# Side-chain swaps in a minibinder against ribosome hibernation promoting factor

The target is bacterial ribosome hibernation promoting factor.

Target sequence: MLFTITGKHIDITEAIRKHAEERTSKLPKYYDNINQVEVIIDGSQSGNTSVEIIARGEHSKLFVVTETGEDAYRCIDLAVHKLERQLRRKKGKERDNKHTGGVEQNIKAEEHGNAGYL

Starting binder sequence: QRRREEEERRRREQEERDQRRRQEMSAQLNAVIDEAGAGGDEEEVGRAASERYEEYTEMRRRDASVDDEERFAREFVRAVRRAIRESARRRRRQ

The two are predicted to dock like this:
Amino acid sequence: MLFTITGKHIDITEAIRKHAEERTSKLPKYYDNINQVEVIIDGSQSGNTSVEIIARGEHSKLFVVTETGEDAYRCIDLAVHKLERQLRRKKGKERDNKHTGGVEQNIKAEEHGNAGYL
Amino acid sequence: QRRREEEERRRREQEERDQRRRQEMSAQLNAVIDEAGAGGDEEEVGRAASERYEEYTEMRRRDASVDDEERFAREFVRAVRRAIRESARRRRRQ
Repeated sequence: MLFTITGKHIDITEAIRKHAEERTSKLPKYYDNINQVEVIIDGSQSGNTSVEIIARGEHSKLFVVTETGEDAYRCIDLAVHKLERQLRRKKGKERDNKHTGGVEQNIKAEEHGNAGYL
Repeated sequence: QRRREEEERRRREQEERDQRRRQEMSAQLNAVIDEAGAGGDEEEVGRAASERYEEYTEMRRRDASVDDEERFAREFVRAVRRAIRESARRRRRQ
């Protein structure tokens, strides 16, 4: 997984980089198609930090979350948690669609033999 | 001294206004991205969203104005919602 971090109007210390990298390194456990994570930290507002996490996966999957607050470490933690929920929700939908053949019940079961319908 | 204090106050007020605009913009972008991810078959929708979001991120790295960011965000929302509609129409034709 490729990890990058960018700071706007804030110095990205080694401690912040390490924290963000460690917390995002586990994202593929929730959705194994994730191959790139970018963290953007914007400190342009005094006393108010904005953290954005952008996760990209195979088949052009895109997930974005943003958190704002006074503590960059907490914002990273909250953003990662929010992103984990999005990933789990997406994984569950993909599993359900695969089993049901979608809404129309016209999904071809040719790849699975004649177990399907239609 | 007084002038300096007034300029500082105006700067802080402008920063607060800009931050609120960015927060609203971020909420709109997140909602549209979540809508695109929730809507079923989304490879074409995902590509449109991913490509345009990369452009937006690049613009932000260049420290573009808040006005430019808002314009791009509106264009992003339109483009992603159009891709969702086109994907839905294509599925109905099958």

All structures and outcomes below are computational predictions, and none comes from an assay.

## 1. Q19->F, E69->A, V77->A

With Q19->F, E69->A and V77->A introduced, the binder's predicted affinity holds about steady. In binder helix 1, Q19 rests against target Q45, whereas the phenylalanine lies against target T68. Positions 69 and 77, in helix 3, make no lasting target contact before or after. Binder E54 gains a salt bridge to target R56, but the starting sequence remains the parent.

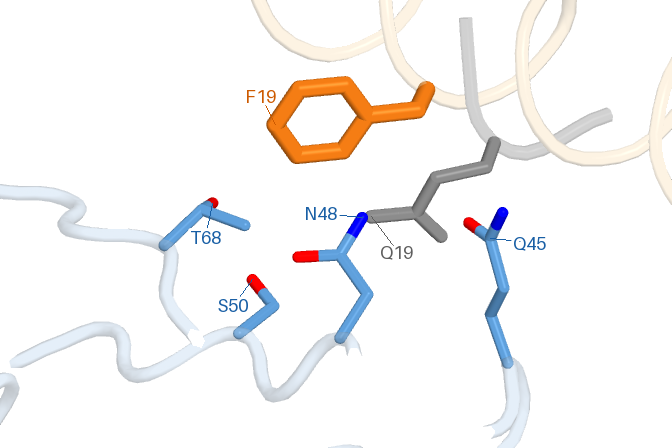
Binder Q19->F with target Q45, N48, S50 and T68, showing the old side chain in gray, the new one in orange and target residues in blue. Dashes in these pictures mark polar contacts in a single prediction; the text counts only contacts that most of the models share.

## 2. S26->N, G37->N, E69->S

Carrying S26->N, G37->N and E69->S, the design is predicted to bind much like the parent. In helix 1, N26 touches target T66 without the serine's hydrogen bond. N37 keeps the backbone hydrogen bond to target K90 and adds a bond to the target L62 backbone, while position 69 stays out of contact. Binder Q19 and E43 lose their packing on target Q45 and H59, respectively. Gains and losses may cancel, and the parent stays.

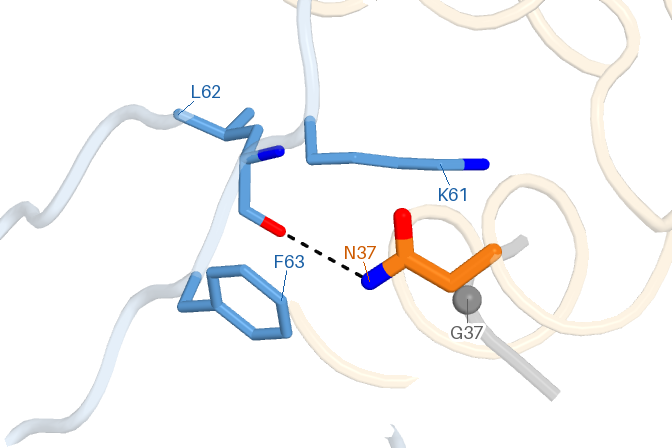
Binder G37->N with target K61, L62 and F63.

## 3. E54->Y

In the E54->Y variant, predicted recognition of the target is far poorer than in the parent. Binder E54, in helix 2, only grazes target R56, and the variant cannot be placed reliably on the target. So light a contact hardly explains the drop, although a bulky neutral ring may suit the arginine's surroundings less well than a carboxylate. The glutamate is retained.

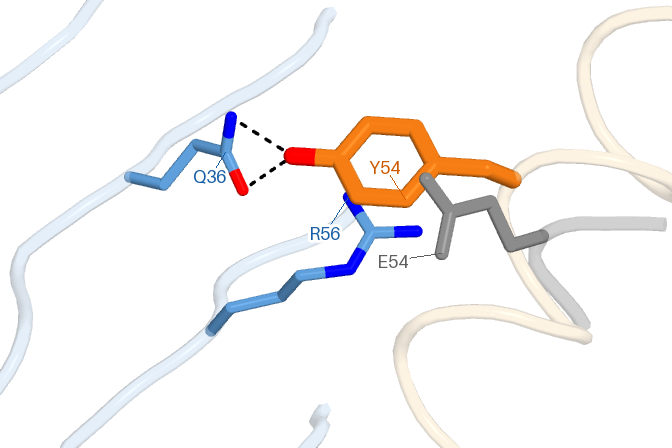
Binder E54->Y with target Q36 and R56.

## 4. R47->Y

When R47->Y is introduced, the modelled complex is weaker. Binder R47, in helix 2, just brushes S60 in a target loop. The tyrosine variant has no dependable binding geometry, so its contacts offer no explanation. The swap is dropped.

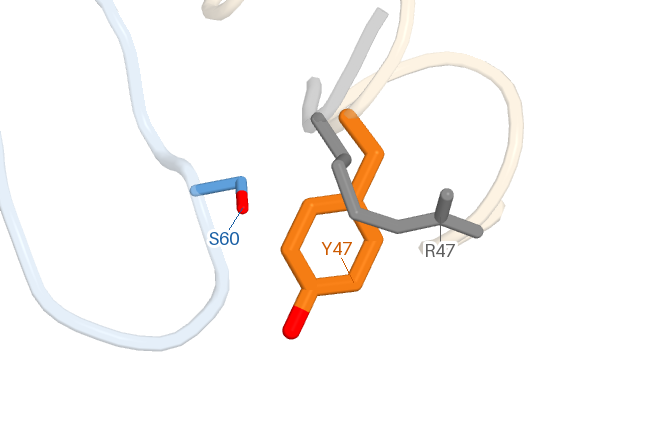
Binder R47->Y with target S60.

## 5. R47->D

The model suggests that R47->D leaves affinity lower than before. Again the arginine's faint contact with target S60 gives way to an uncertain placement of the binder. Since an aromatic and an acidic replacement both fare worse, the arginine's positive charge or flexible reach may matter more than its contacts show. R47 stays.

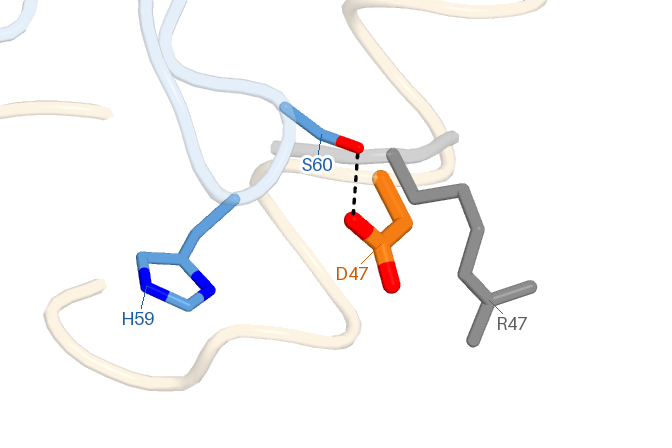
Binder R47->D with target H59 and S60.

## 6. Y53->R

Checked in silico, Y53->R looks like a large downgrade. Binder Y53, in helix 2, lies across target strand residues E52, I54, L62 and V64 and hydrogen-bonds to E52. No credible arrangement emerges with arginine. Although it could pair with the glutamate, a flexible charged chain is probably a poor cover for this largely hydrophobic patch. The parent is unchanged.

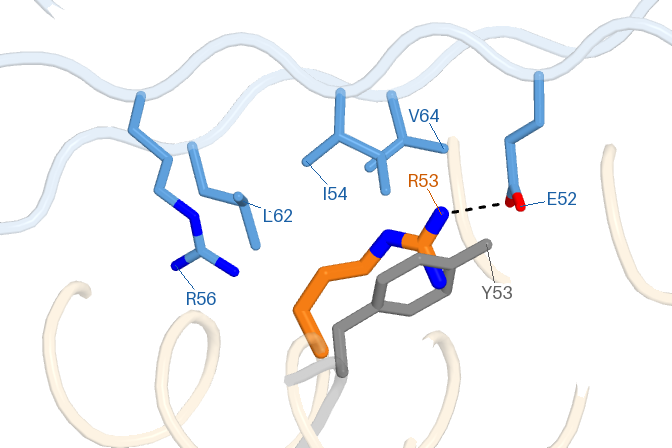
Binder Y53->R with target E52, I54, R56, L62 and V64.

## 7. Q19->W

With Q19->W introduced, predicted affinity rises sharply. The glutamine packs against target Q45, while the tryptophan covers both Q45 and N48. Further along helix 1, binder N30 now contacts target V64 and hydrogen-bonds to T66. The broad indole may seat the helix more firmly, which the smaller phenyl ring in design 1 apparently does not, though that design has other swaps. This variant becomes the parent.

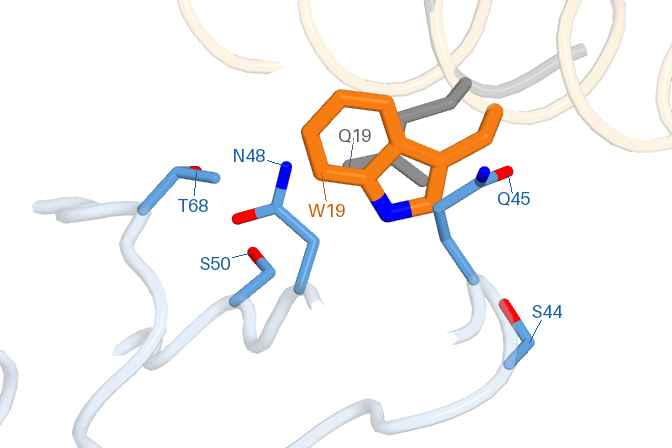
Binder Q19->W with target S44, Q45, N48, S50 and T68.

## 8. Q23->H

Carrying Q23->H, the design is probably a weaker binder than the parent. Binder Q23, one helical turn from W19, hydrogen-bonds to target T68. Histidine still touches the threonine but loses the bond, perhaps because its ring cannot orient a polar atom as freely as glutamine can. The swap is not kept.

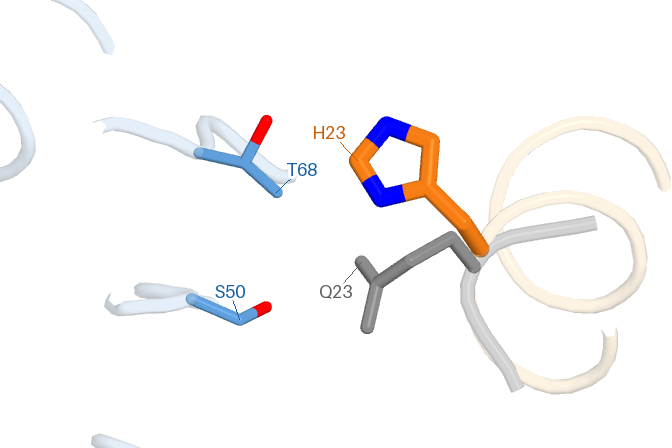
Binder Q23->H with target S50 and T68.

## 9. Q23->N, I33->V, T57->A

In the variant with Q23->N, I33->V and T57->A, modelled recognition is poorer than in the parent. The shorter N23 scarcely reaches target T68 and loses the hydrogen bond. V33, in helix 1, preserves the packing on target L62 and V64. A57, in helix 2, skims target E38, I40 and I54 as threonine does. The binder shifts, and its loop residue D63 engages target K8 and H9. The lost bond echoes design 8, but no swap is isolated, and none is adopted.

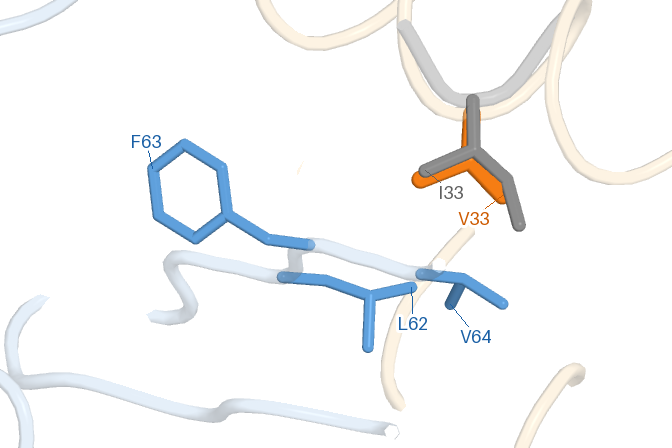
Binder I33->V with target L62, F63 and V64.

## 10. W19->L, S50->W, D63->Y

When W19->L, S50->W and D63->Y are introduced, the predicted complex is much weaker and its geometry unreliable. The swaps remove the indole from target Q45 and N48, put a bulky ring where binder S50 in helix 2 hydrogen-bonds to target R56, and replace a loop aspartate lightly touching target K8 and H9. Lost packing and crowding are both plausible causes. Design 7 remains the parent.

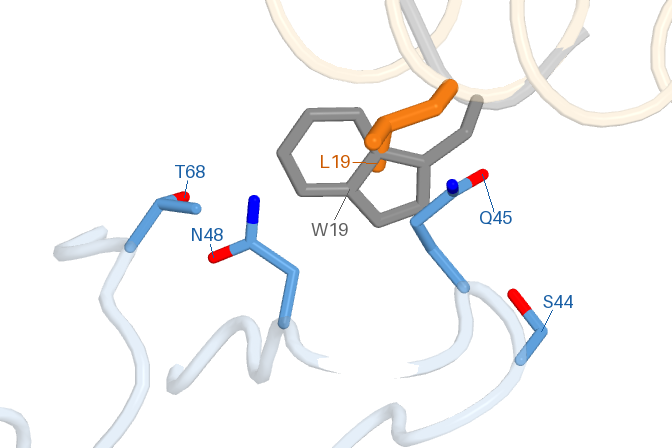
Binder W19->L with target S44, Q45, N48 and T68, the variant laid onto the parent's pose.

## 11. E15->D, E43->W, E54->S

The model suggests that E15->D, E43->W and E54->S together lower affinity. Position 15, in helix 1, remains at the fringe of target Q45. In helix 2, W43 fails to hold the glutamate's contact with target H59, while S54 gains a hydrogen bond to target R56 and T57 settles against target I40. Removing two acidic groups may be costly against a target face rich in basic residues, but the causes cannot be separated. The swaps are discarded.

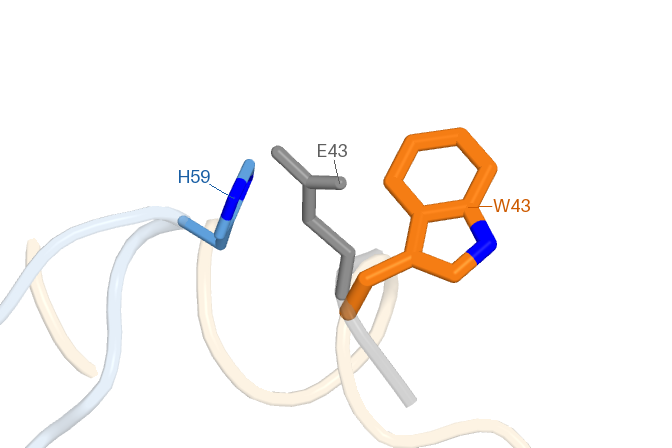
Binder E43->W with target H59.

## 12. S50->D

Checked in silico, S50->D appears to be a substantial downgrade. The aspartate keeps the backbone hydrogen bond to target R56, turns the side-chain bond into a salt bridge and touches target S60. Binder R60, R61 and D63 also gain contacts, with target I40, T6 and H9 respectively, while binder E43 leaves target H59. These mostly favorable changes do not explain the result. A carboxylate may be costly to bury here, and serine is retained.

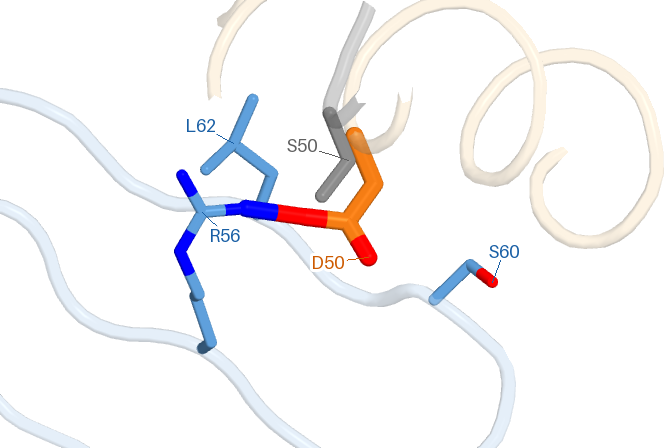
Binder S50->D with target R56, S60 and L62.

## 13. Y53->F

With Y53->F introduced, computed affinity falls steeply. The ring still rests on target L62 and V64 but loses target I54 and E52, including the hydrogen bond. Binder D34 loses its salt bridge to target R89 and binder A38 its backbone bond to K93, although binder D63 gains a bond to target H9. As only a hydroxyl is removed, that group probably helps fix the ring and the binder around it. Y53 stays.

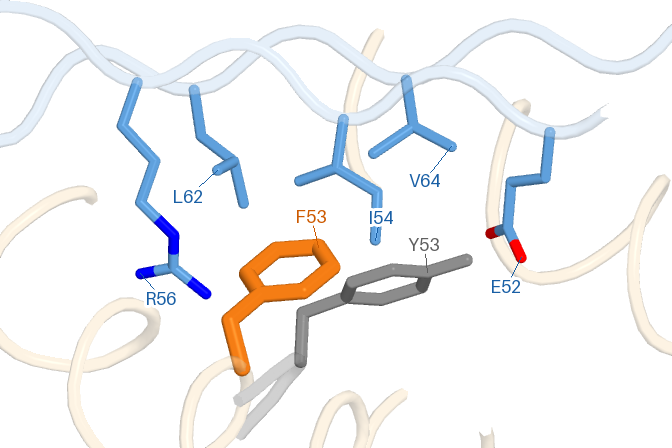
Binder Y53->F with target E52, I54, R56, L62 and V64.

## 14. Q23->R, G46->H, T57->L

Carrying Q23->R, G46->H and T57->L, the design is predicted to be a stronger binder than the parent. R23 gives up the bond to target T68 and lies against target S50. In helix 2, G46 hardly meets target S60, whereas H46 packs against target K61 and F63 and hydrogen-bonds to K90 and the L62 backbone. L57 turns a glancing contact into hydrophobic packing on target I54.

The binder also repositions. Its E43 forms salt bridges with target K61 and K90, and its D34 meets target Q86, while binder I33 leaves target L62 and V64 and the A38 bond to target K93 is lost. Histidine's combination of a flat ring and polar nitrogens seems well suited to its site, but the gain belongs to the three swaps together. This design becomes the parent.

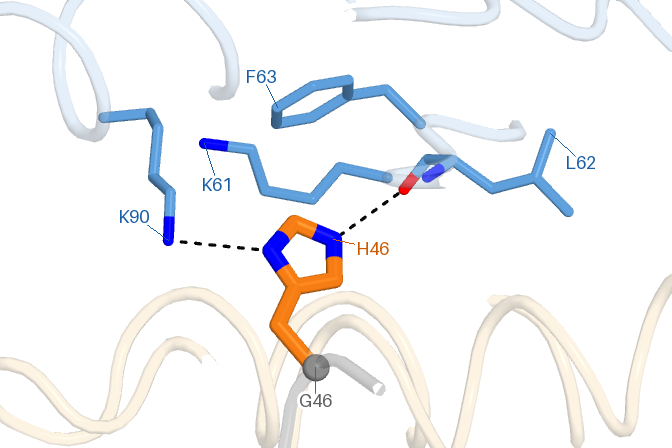
Binder G46->H with target K61, L62, F63 and K90, the old binder laid onto the new pose.

## 15. W19->Q, R23->Q, H46->S

In the variant with W19->Q, R23->Q and H46->S, predicted recognition is far poorer than in the parent. In the parent, W19 hydrogen-bonds to target D42 and packs along D42 to S44, N48 to S50, and T68. Q19 merely skims target Q45, N48 and T68, and Q23 trades packing on target S50 for a faint touch on T68. S46 contacts target S60 in place of the histidine's network.

The binder moves, regaining some earlier contacts but losing the bond from its N30 to the target T66 backbone and the salt bridge from its E43 to target K61. Design 7 suggests that losing tryptophan contributes to the decline. The parent is kept.

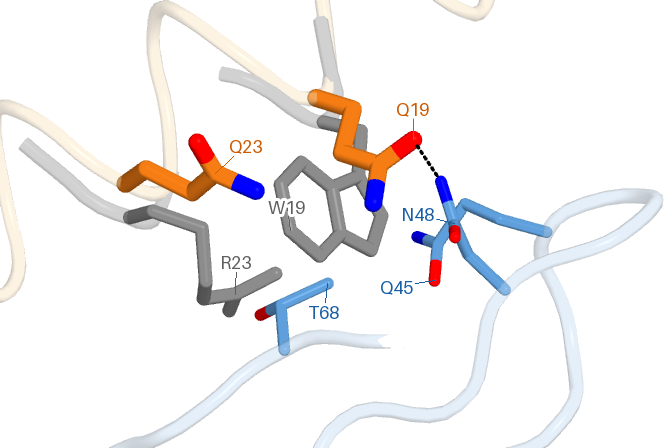
Binder W19->Q and R23->Q with target Q45, N48 and T68, the old binder laid onto the new pose.

## 16. E75->A

When E75->A is introduced, the modelled complex is about as tight as before. Neither side chain at this helix 3 position holds a target contact, which probably explains the tolerance. Binder I33 regains its contact with target L62 without evident benefit, and the swap is not carried forward.

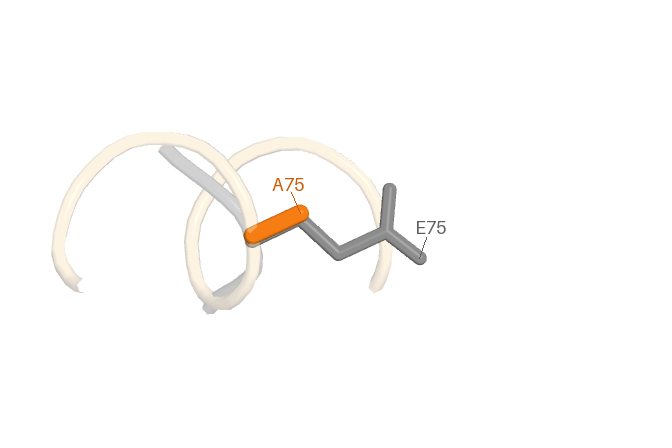
Binder E75->A, with no target residue close enough to be drawn.

## 17. N30->M, R47->S, S50->I

The model suggests that N30->M, R47->S and S50->I leave affinity far lower than before. In the parent, N30 lies against target V64 and V65 and hydrogen-bonds to T66 and its backbone. R47 rests on target S60, and binder S50 contacts target K61 and L62, bonding to the L62 backbone. The variant has no trustworthy placement. Methionine and isoleucine cannot supply those side-chain hydrogen bonds, a plausible cause, though the loss of R47 may also contribute. The swaps are rejected.

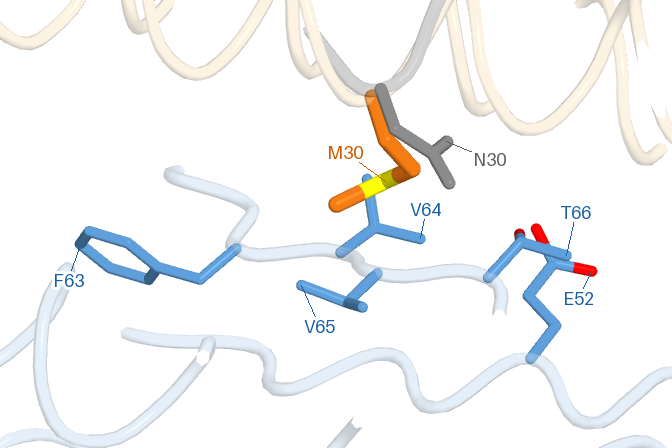
Binder N30->M with target E52, F63, V64, V65 and T66, the variant laid onto the parent's pose.

## What the predictions favor

The best binder overall is design 14, which carries Q19->W, Q23->R, G46->H and T57->L. It is predicted to bind far better than the starting sequence, with a confidently modelled interface.

Final binder sequence: QRRREEEERRRREQEERDWRRRREMSAQLNAVIDEAGAGGDEEEVHRAASERYEEYLEMRRRDASVDDEERFAREFVRAVRRAIRESARRRRRQ

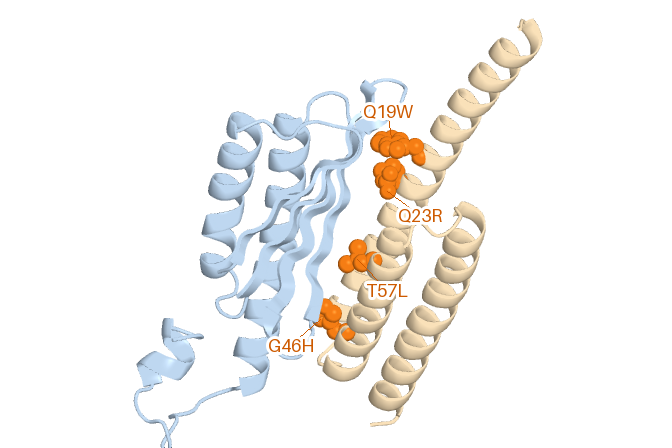
The final complex, with the target pale blue, the binder pale orange and the side chains that differ from the start as orange spheres.

The predictions favor a binder that lays helices 1 and 2 across the target's strands, anchored by rings that can both pack and hydrogen-bond. Single swaps give the clearest support to tryptophan at binder position 19, beside target D42 to S50, and tyrosine at 53, which covers target L62 and V64 while bonding to E52. H46, reaching target K61 to F63 and K90, is favored as a set with R23 and the hydrophobic L57.

Around these anchors, the modelled interface uses small neutral polar side chains, binder N30 and S50, to bond to the target backbone. Acidic residues meet the target's basic ones: binder D34 with R89, E43 with K61 and K90, and E54 with R56. Binder R60 pairs with target E52, and R47 is best left in place.

The predictions argue against phenylalanine or arginine at binder position 53, tyrosine at 54, tyrosine or aspartate at 47, and aspartate at 50, despite its added salt bridge. Designs with larger hydrophobic residues at 50 or with W19 removed also fare poorly, though always alongside other swaps. The helix 3 positions tested stay clear of the target and appear to offer little.